# Varying a minibinder against the ribonuclease P protein

The binder covers a patch of β-strands and flanking helices on the protein component of ribonuclease P from Actinomycetes. This surface is rich in arginine and lysine, with a few hydrophobic side chains exposed among them.

Target sequence: MLAQQHRMRASAQFSATTRSGARSGRRNLVLYTAKTGEEPTIIGFIVSKAVGNAVTRNKTKRRLRDIIAPFVAENPTGYRVVVRALPPAASAPYTDLETDLTSALATTLKKLGATAREEL

Starting binder, 91 residues: NMEAEIEAARDRVIAGVSLDTPPDDAFEVFERQLRRILRKYFGNAAESPEDEEVYERVQDTMDEAIAAFMSELYAKKARLKAEATGEPPSQ

Structure prediction before any mutation:
Amino acid sequence: MLAQQHRMRASAQFSATTRSGARSGRRNLVLYTAKTGEEPTIIGFIVSKAVGNAVTRNKTKRRLRDIIAPFVAENPTGYRVVVRALPPAASAPYTDLETDLTSALATTLKKLGATAREEL
Amino acid sequence: NMEAEIEAARDRVIAGVSLDTPPDDAFEVFERQLRRILRKYFGNAAESPEDEEVYERVQDTMDEAIAAFMSELYAKKARLKAEATGEPPSQ
Repeated sequence: MLAQQHRMRASAQFSATTRSGARSGRRNLVLYTAKTGEEPTIIGFIVSKAVGNAVTRNKTKRRLRDIIAPFVAENPTGYRVVVRALPPAASAPYTDLETDLTSALATTLKKLGATAREEL
Repeated sequence: NMEAEIEAARDRVIAGVSLDTPPDDAFEVFERQLRRILRKYFGNAAESPEDEEVYERVQDTMDEAIAAFMSELYAKKARLKAEATGEPPSQ
């Protein structure tokens, strides 16, 4: 379970991350990642009504939260990540969600590394 | 109207998608156009949380538009792959 200090709550944080973060999309989700230096890593989830009813949306969010938890454990500071679930996520196998999230996350981290090198 | 502009942008970007088109390239083009459309109809409130009612409406619109776009994007990629290999789409 993701600890309180790692949960994104403010709408401004969601907006800033989706506006300016590195992004990567897959069939089941879109992922946005921004680098923040030394602030606690925080994770936000966008699960719209298109994904399903409240029960389905909460289940989907719990599965995504479980999948990203190892990344947070390895990187307790420095990132803001937003995971936007897409309608297929509601019925996707857990392994497909895991593949989509981990590959999209890796892609966004690569983009952030490339951007940081250009600024140096 | 806004919904028609969003649909037109989606249709234009999807029309340009081939087997060689990286999905992230297509998504970034669409998302840029979507944000431009939302800014046109909602102004600065499209990116500002001060007016919670407007901001939530913008987020709901964005969520639904992106979901529709990604669904069509990957459906098209699956059809193109199936046509190239003779296998039915896996999705």

The binder's helix 2 lies against target Arg23, Ser24, Val30 and Tyr32, while its helix 3 runs past target Ser48, Arg84, Leu86 and Pro87. All structures and changes in binding here come from computation, not experiment. Each design makes one substitution in the template, the best design up to that point.

## Design 1: E28Q

E28Q, in helix 2, leaves predicted binding about the same. Glutamine rests against target Arg23 just as glutamate does, so this contact does not seem to need a negative charge. The starting binder remains the template.

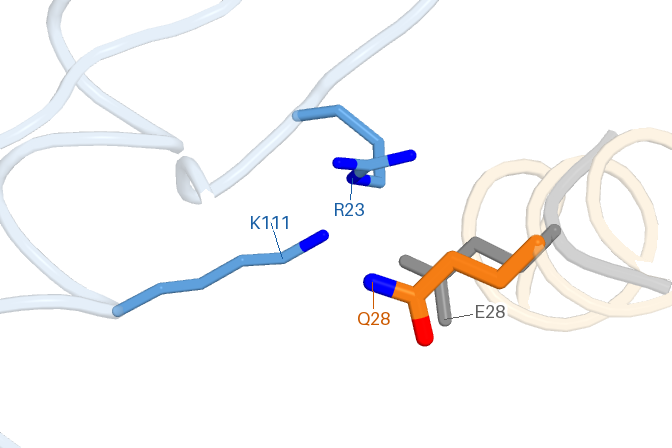
E28Q beside target Arg23 and Lys111, with the old side chain in gray, the new one in orange and target residues in blue. These views use one predicted model apiece and draw its polar contacts as dashes; the discussion ignores those that don't recur across predictions.

## Design 2: F27E

With F27E, also in helix 2, the binder is far less likely to bind, by the model. Phe27 lies against target Arg23 and Val30, whereas the glutamate variant cannot be placed reliably. An acid might seem a good partner for arginine, but the site probably needs the ring's nonpolar surface. Phe27 stays.

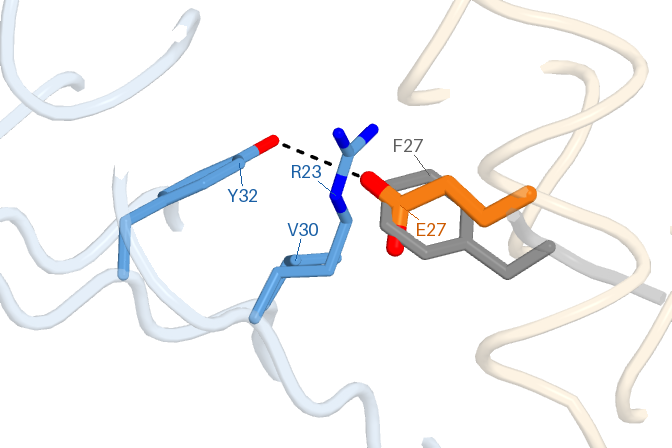
F27E with target Arg23, Val30 and Tyr32.

## Design 3: I66W

I66W, in helix 3, makes the modelled interaction much weaker. Ile66 sits against target Arg84, and with tryptophan there is no trustworthy binding arrangement to inspect. The indole may simply be too bulky to fit between helix and target. The template keeps isoleucine.

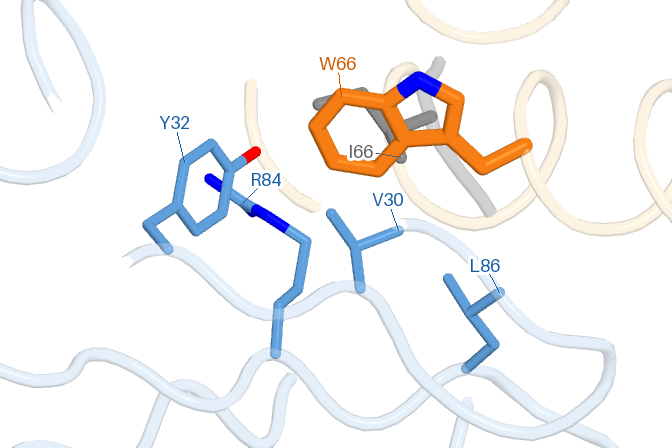
I66W among target Val30, Tyr32, Arg84 and Leu86.

## Design 4: A67G

Predicted binding is stronger with A67G, in helix 3. Alanine's methyl group meets target Pro87, while glycine only grazes Leu86 and Pro87. Elsewhere, binder Glu56 gains a salt bridge to target Lys49, and binder Gln59 a hydrogen bond to target Arg84. Against that, some contacts with target Ser11, Ala12 and Arg19 go, and binder Arg35 comes near the like charge of Arg84. Removing the methyl may let helix 3 settle more favorably. This design becomes the template.

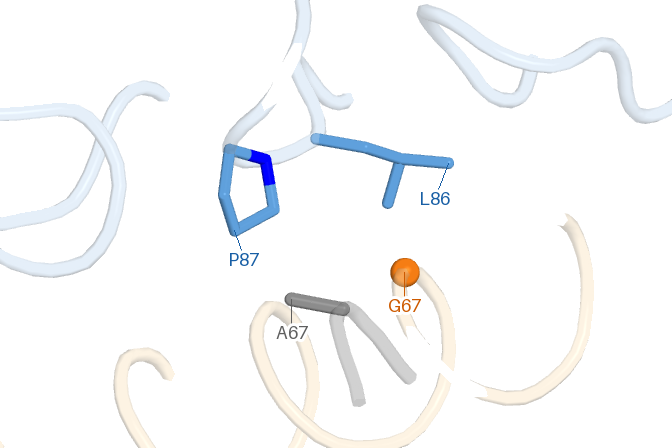
A67G opposite target Leu86 and Pro87.

## Design 5: D63A

D63A, one turn back along helix 3, makes the design more likely to bind, by the model. Asp63 looks well placed, hydrogen-bonding to target Ser48 and lying against target Arg84 in a salt bridge. Alanine gives this up and only brushes target Ser48, Ala50, Ala85, Leu86 and Pro87, while binder Met70 gains contact with target Arg26. Stripping water from a carboxylate in this confined spot may cost more than its partners repay. The template now carries both A67G and D63A.

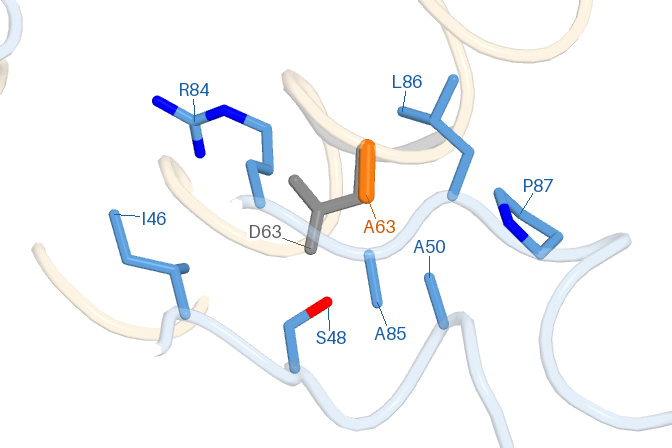
D63A surrounded by target Ser48, Ala50, Arg84, Ala85, Leu86 and Pro87.

## Design 6: E31I

The modelled interaction gets far weaker with E31I, in helix 2. Glu31 forms a salt bridge with target Arg23 and both touches and hydrogen-bonds to target Tyr32. Isoleucine can supply neither polar interaction, which plausibly explains why the variant has no dependable position on the target. Glu31 is retained.

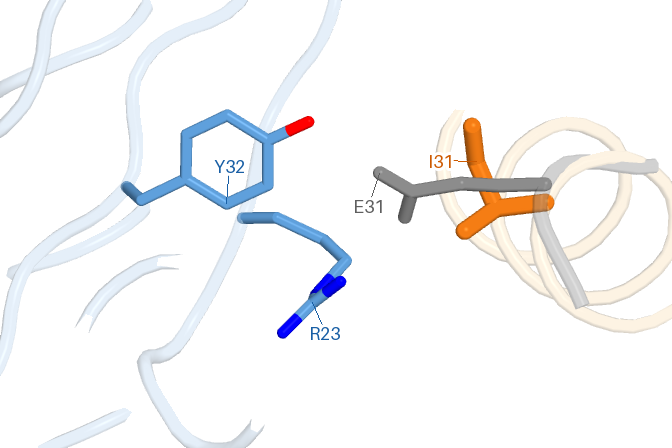
The E31I variant laid onto the template's pose, with target Arg23 and Tyr32.

## Design 7: E47D

E47D, in the loop between helices 2 and 3, has no clear effect on predicted binding. The backbone hydrogen bond to target Ser15 persists, and aspartate adds a salt bridge to target Arg19. Binder Arg39 also comes near Arg19, so repulsion may offset the gain. The template is unchanged.

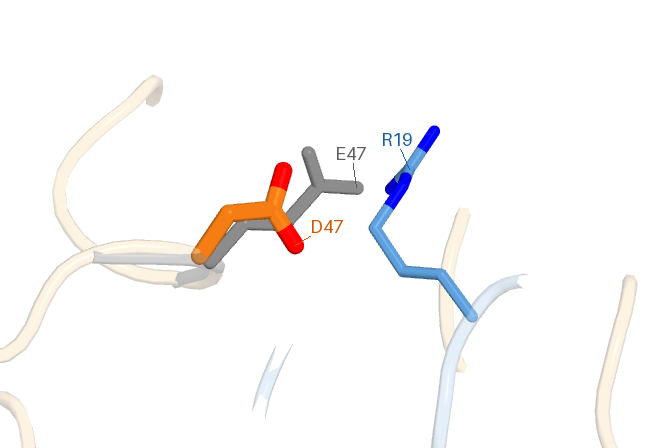
E47D near target Arg19.

## Design 8: R35D

After R35D, a charge reversal in helix 2, the binder is about as likely to bind, by the model. Arg35 hydrogen-bonds to the backbone of target Thr18 but sits near the positive charges of target Arg23 and Arg84. Aspartate makes no lasting contact, so the lost bond and the relieved repulsion may cancel. The substitution is not kept.

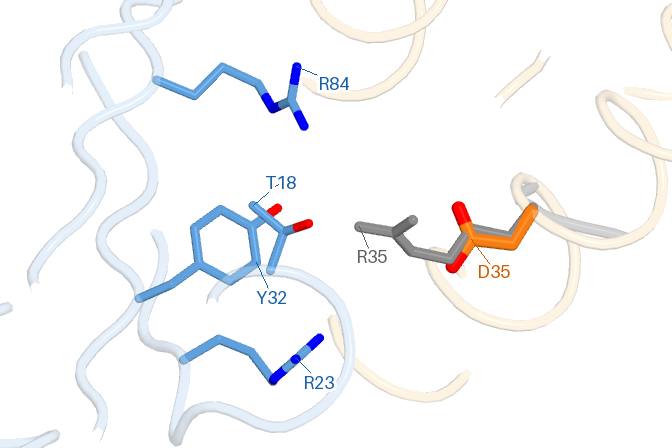
R35D with target Thr18, Arg23, Tyr32 and Arg84.

## Design 9: Q59K

The modelled interaction holds steady with Q59K, in helix 3. Lysine keeps glutamine's contact with target Ile46 but not its hydrogen bond to target Arg84, and binder Glu56 loses its salt bridge to target Lys49. Neither polar link appears essential. The template retains Gln59.

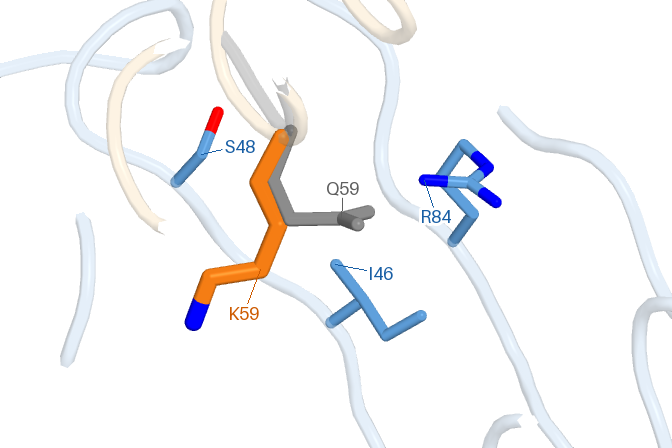
Q59K beside target Ile46, Ser48 and Arg84.

## Design 10: R35K

R35K leaves predicted binding level with the template's. From the same place in helix 2, lysine preserves the hydrogen bond to the backbone of target Thr18 and remains near target Arg23, though no longer near Arg84. Any easing of repulsion seems too small to matter, and arginine stays.

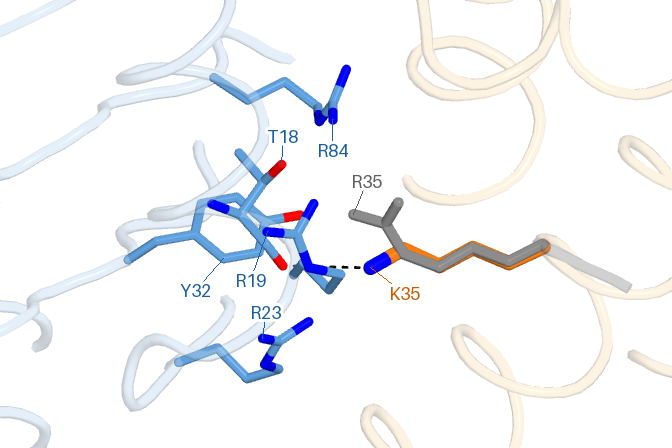
R35K with target Thr18, Arg19, Arg23, Tyr32 and Arg84.

## Design 11: A63R

With A63R, in helix 3, predicted binding is much weaker. Arginine makes firmer contacts than alanine, lying against target Ile46 and Ser48 and hydrogen-bonding to the serine. However, binder Asp60 loses its packing against target Lys49 and its hydrogen bonds to the backbone of Lys49 and Ala50. The long side chain probably pushes this neighbor out of place, and it brings positive charge to an already basic surface. Ala63 stays.

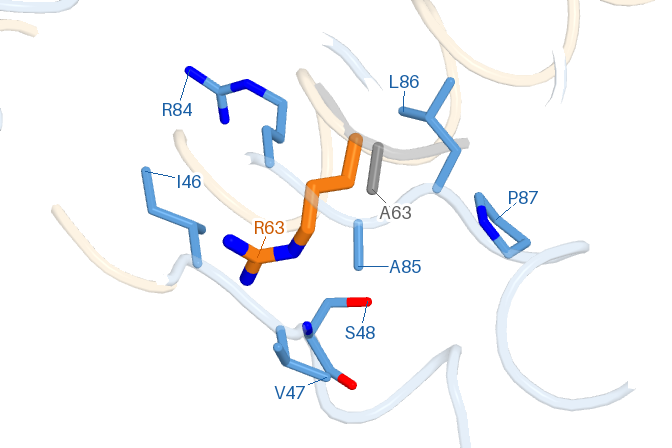
A63R among target Ile46, Val47, Ser48, Arg84 and Leu86.

## Design 12: E64M

E64M, in helix 3, makes little difference to the modelled interaction. Glutamate and methionine both lean on target Ala50, suggesting that this contact is indifferent to charge. The substitution is not carried forward.

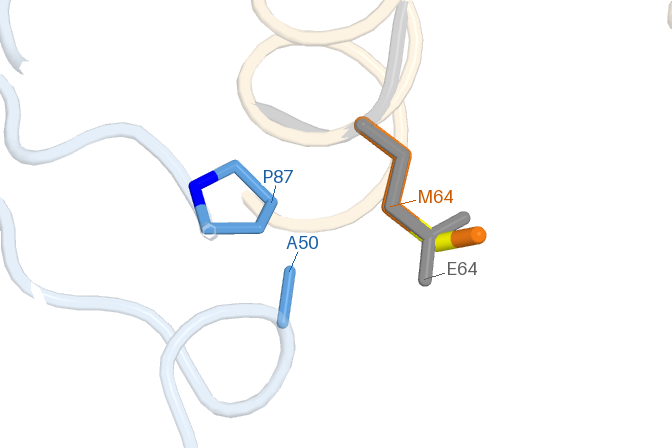
E64M next to target Ala50 and Pro87.

## Design 13: I66Q

By the model, I66Q leaves the chance of binding much as it was. In the current template, Ile66 touches target Leu86. Glutamine instead meets target Val30 and hydrogen-bonds to target Arg84, while binder Glu31 gains packing against target Arg23. Taken with the tryptophan result, this suggests that size matters more than polarity at this helix 3 position. Isoleucine remains.

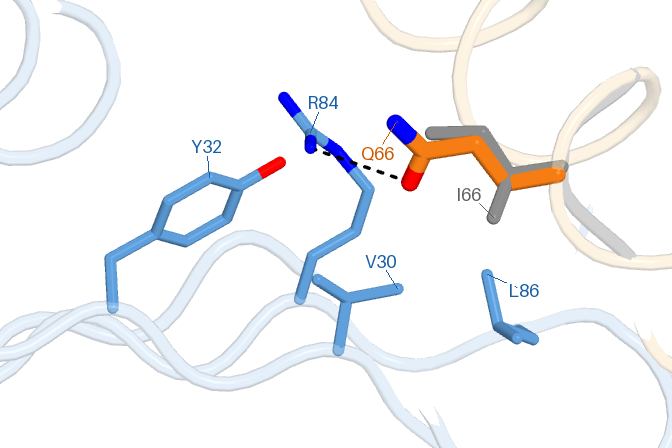
I66Q with target Val30, Tyr32, Arg84 and Leu86.

## Design 14: E53D

Predicted binding is essentially unchanged by E53D, early in helix 3. Neither acid holds a persistent contact with the target, so shortening the side chain presumably has little to disturb. The template stands.

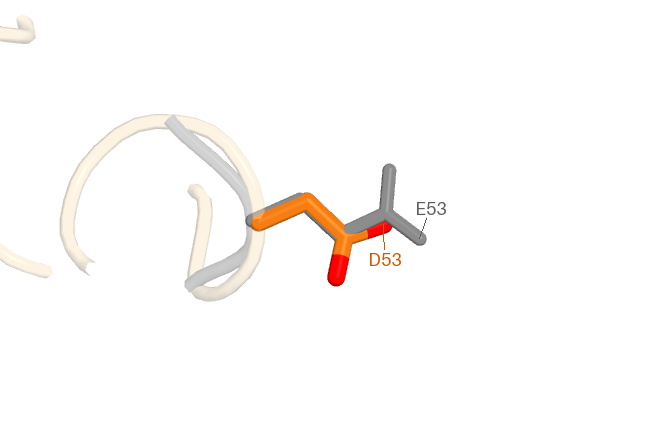
E53D, with no target residue close enough to be drawn.

## Design 15: R35W

R35W, in helix 2, gives a modelled interaction of about the same strength. Tryptophan finds no stable contact, shedding both the hydrogen bond to target Thr18 and the charge conflict with target Arg23 and Arg84. Binder Glu31 also stops packing against target Tyr32. With basic, acidic and aromatic residues faring alike, position 35 seems to contribute little on balance. Arg35 is kept.

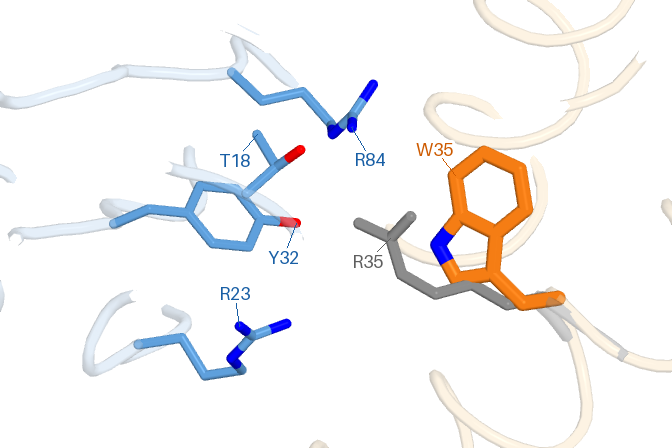
R35W near target Thr18, Arg23, Tyr32 and Arg84.

## Design 16: E47A

With the loop substitution E47A, the design is about equally likely to bind, by the model. The backbone hydrogen bond to target Ser15 fades to a glancing contact. Like the aspartate variant, this points to a peripheral role for the position, and the template keeps Glu47.

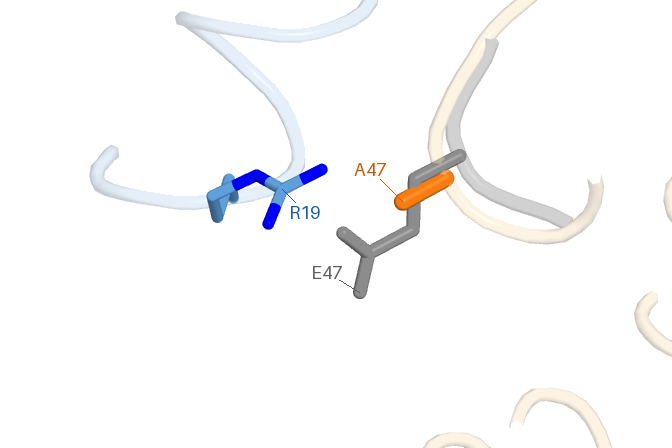
E47A with target Arg19.

## Design 17: E56D

E56D, in helix 3, leaves predicted binding roughly where it was. Glu56 forms a salt bridge with target Lys49, which the shorter aspartate scarcely reaches. As with Q59K, the bridge looks dispensable, perhaps because water competes well for these charges. Glu56 stays.

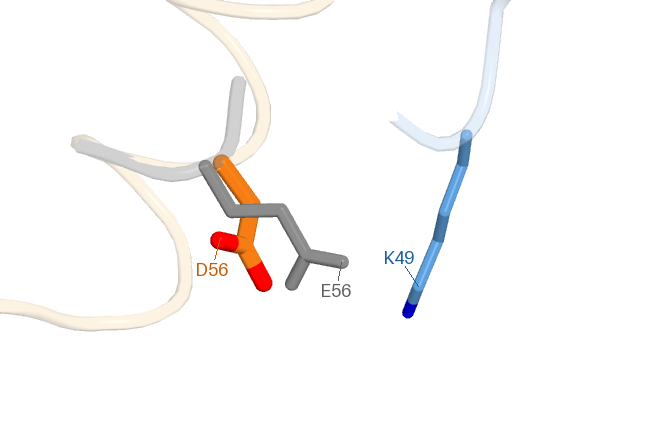
E56D beside target Lys49.

## Design 18: D24W

The modelled interaction gets weaker with D24W, in helix 2. Asp24 nestles against target Ser24, hydrogen-bonds to it and to the backbone of target Gly25, and forms a salt bridge with target Lys111. Tryptophan trades all this for contact with target Thr107. Binder Phe27 gains packing on target Ser24 and Gly25, and binder Glu31 shifts its packing from target Tyr32 to Arg23, but binder Tyr74 loses its hydrogen bond to Gly25. The new packing apparently cannot replace the polar network, and the substitution is dropped.

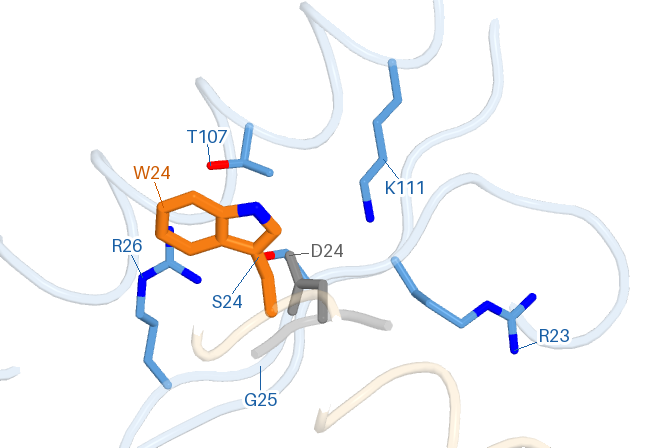
D24W among target Arg23, Ser24, Gly25, Arg26, Thr107 and Lys111.

## What this target wants from a binder

The highest-ranked variant is design 5, which carries A67G and D63A. Its predicted binding is far stronger than the starting binder's, and its interface is modelled with confidence.

Final sequence: NMEAEIEAARDRVIAGVSLDTPPDDAFEVFERQLRRILRKYFGNAAESPEDEEVYERVQDTMAEAIGAFMSELYAKKARLKAEATGEPPSQ

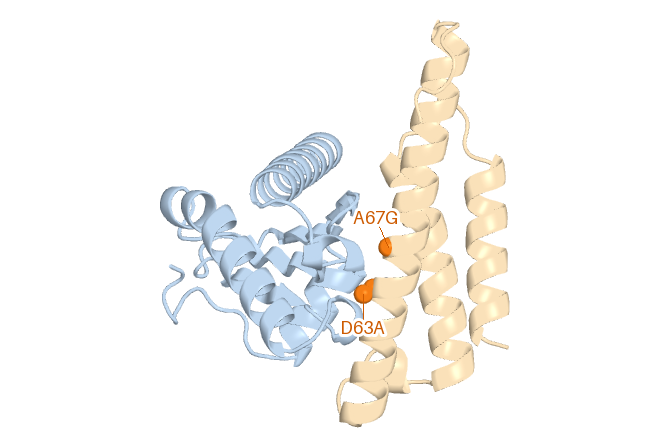
The whole final complex, with the target in pale blue, the binder in pale orange and the A67G and D63A sites as orange spheres.

On helix 2, the predictions favor an aromatic residue flanked by acids: Phe27 against target Arg23 and Val30, Asp24 reaching target Ser24, Gly25 and Lys111, and Glu31 linking target Arg23 and Tyr32.

On helix 3, they favor small residues, alanine at 63 and glycine at 67, facing target Leu86 and Pro87. Position 66 accepts a medium-sized side chain, either isoleucine or glutamine. Binder Asp60 holds the backbone of target Lys49 and Ala50, and binder Met70 and Tyr74 cover target Gly25 and Arg26, although none of these three is varied directly. Binder positions 28, 35, 47, 53, 56, 59 and 64 tolerate the substitutions tried without a predicted gain.

The predictions argue against an acid at 27, hydrophobic replacements at 24 and 31, arginine at 63 and tryptophan at 66. Basic as this surface is, they favor negative charge only at particular sites, where hydrogen-bond partners and space both seem to suit it.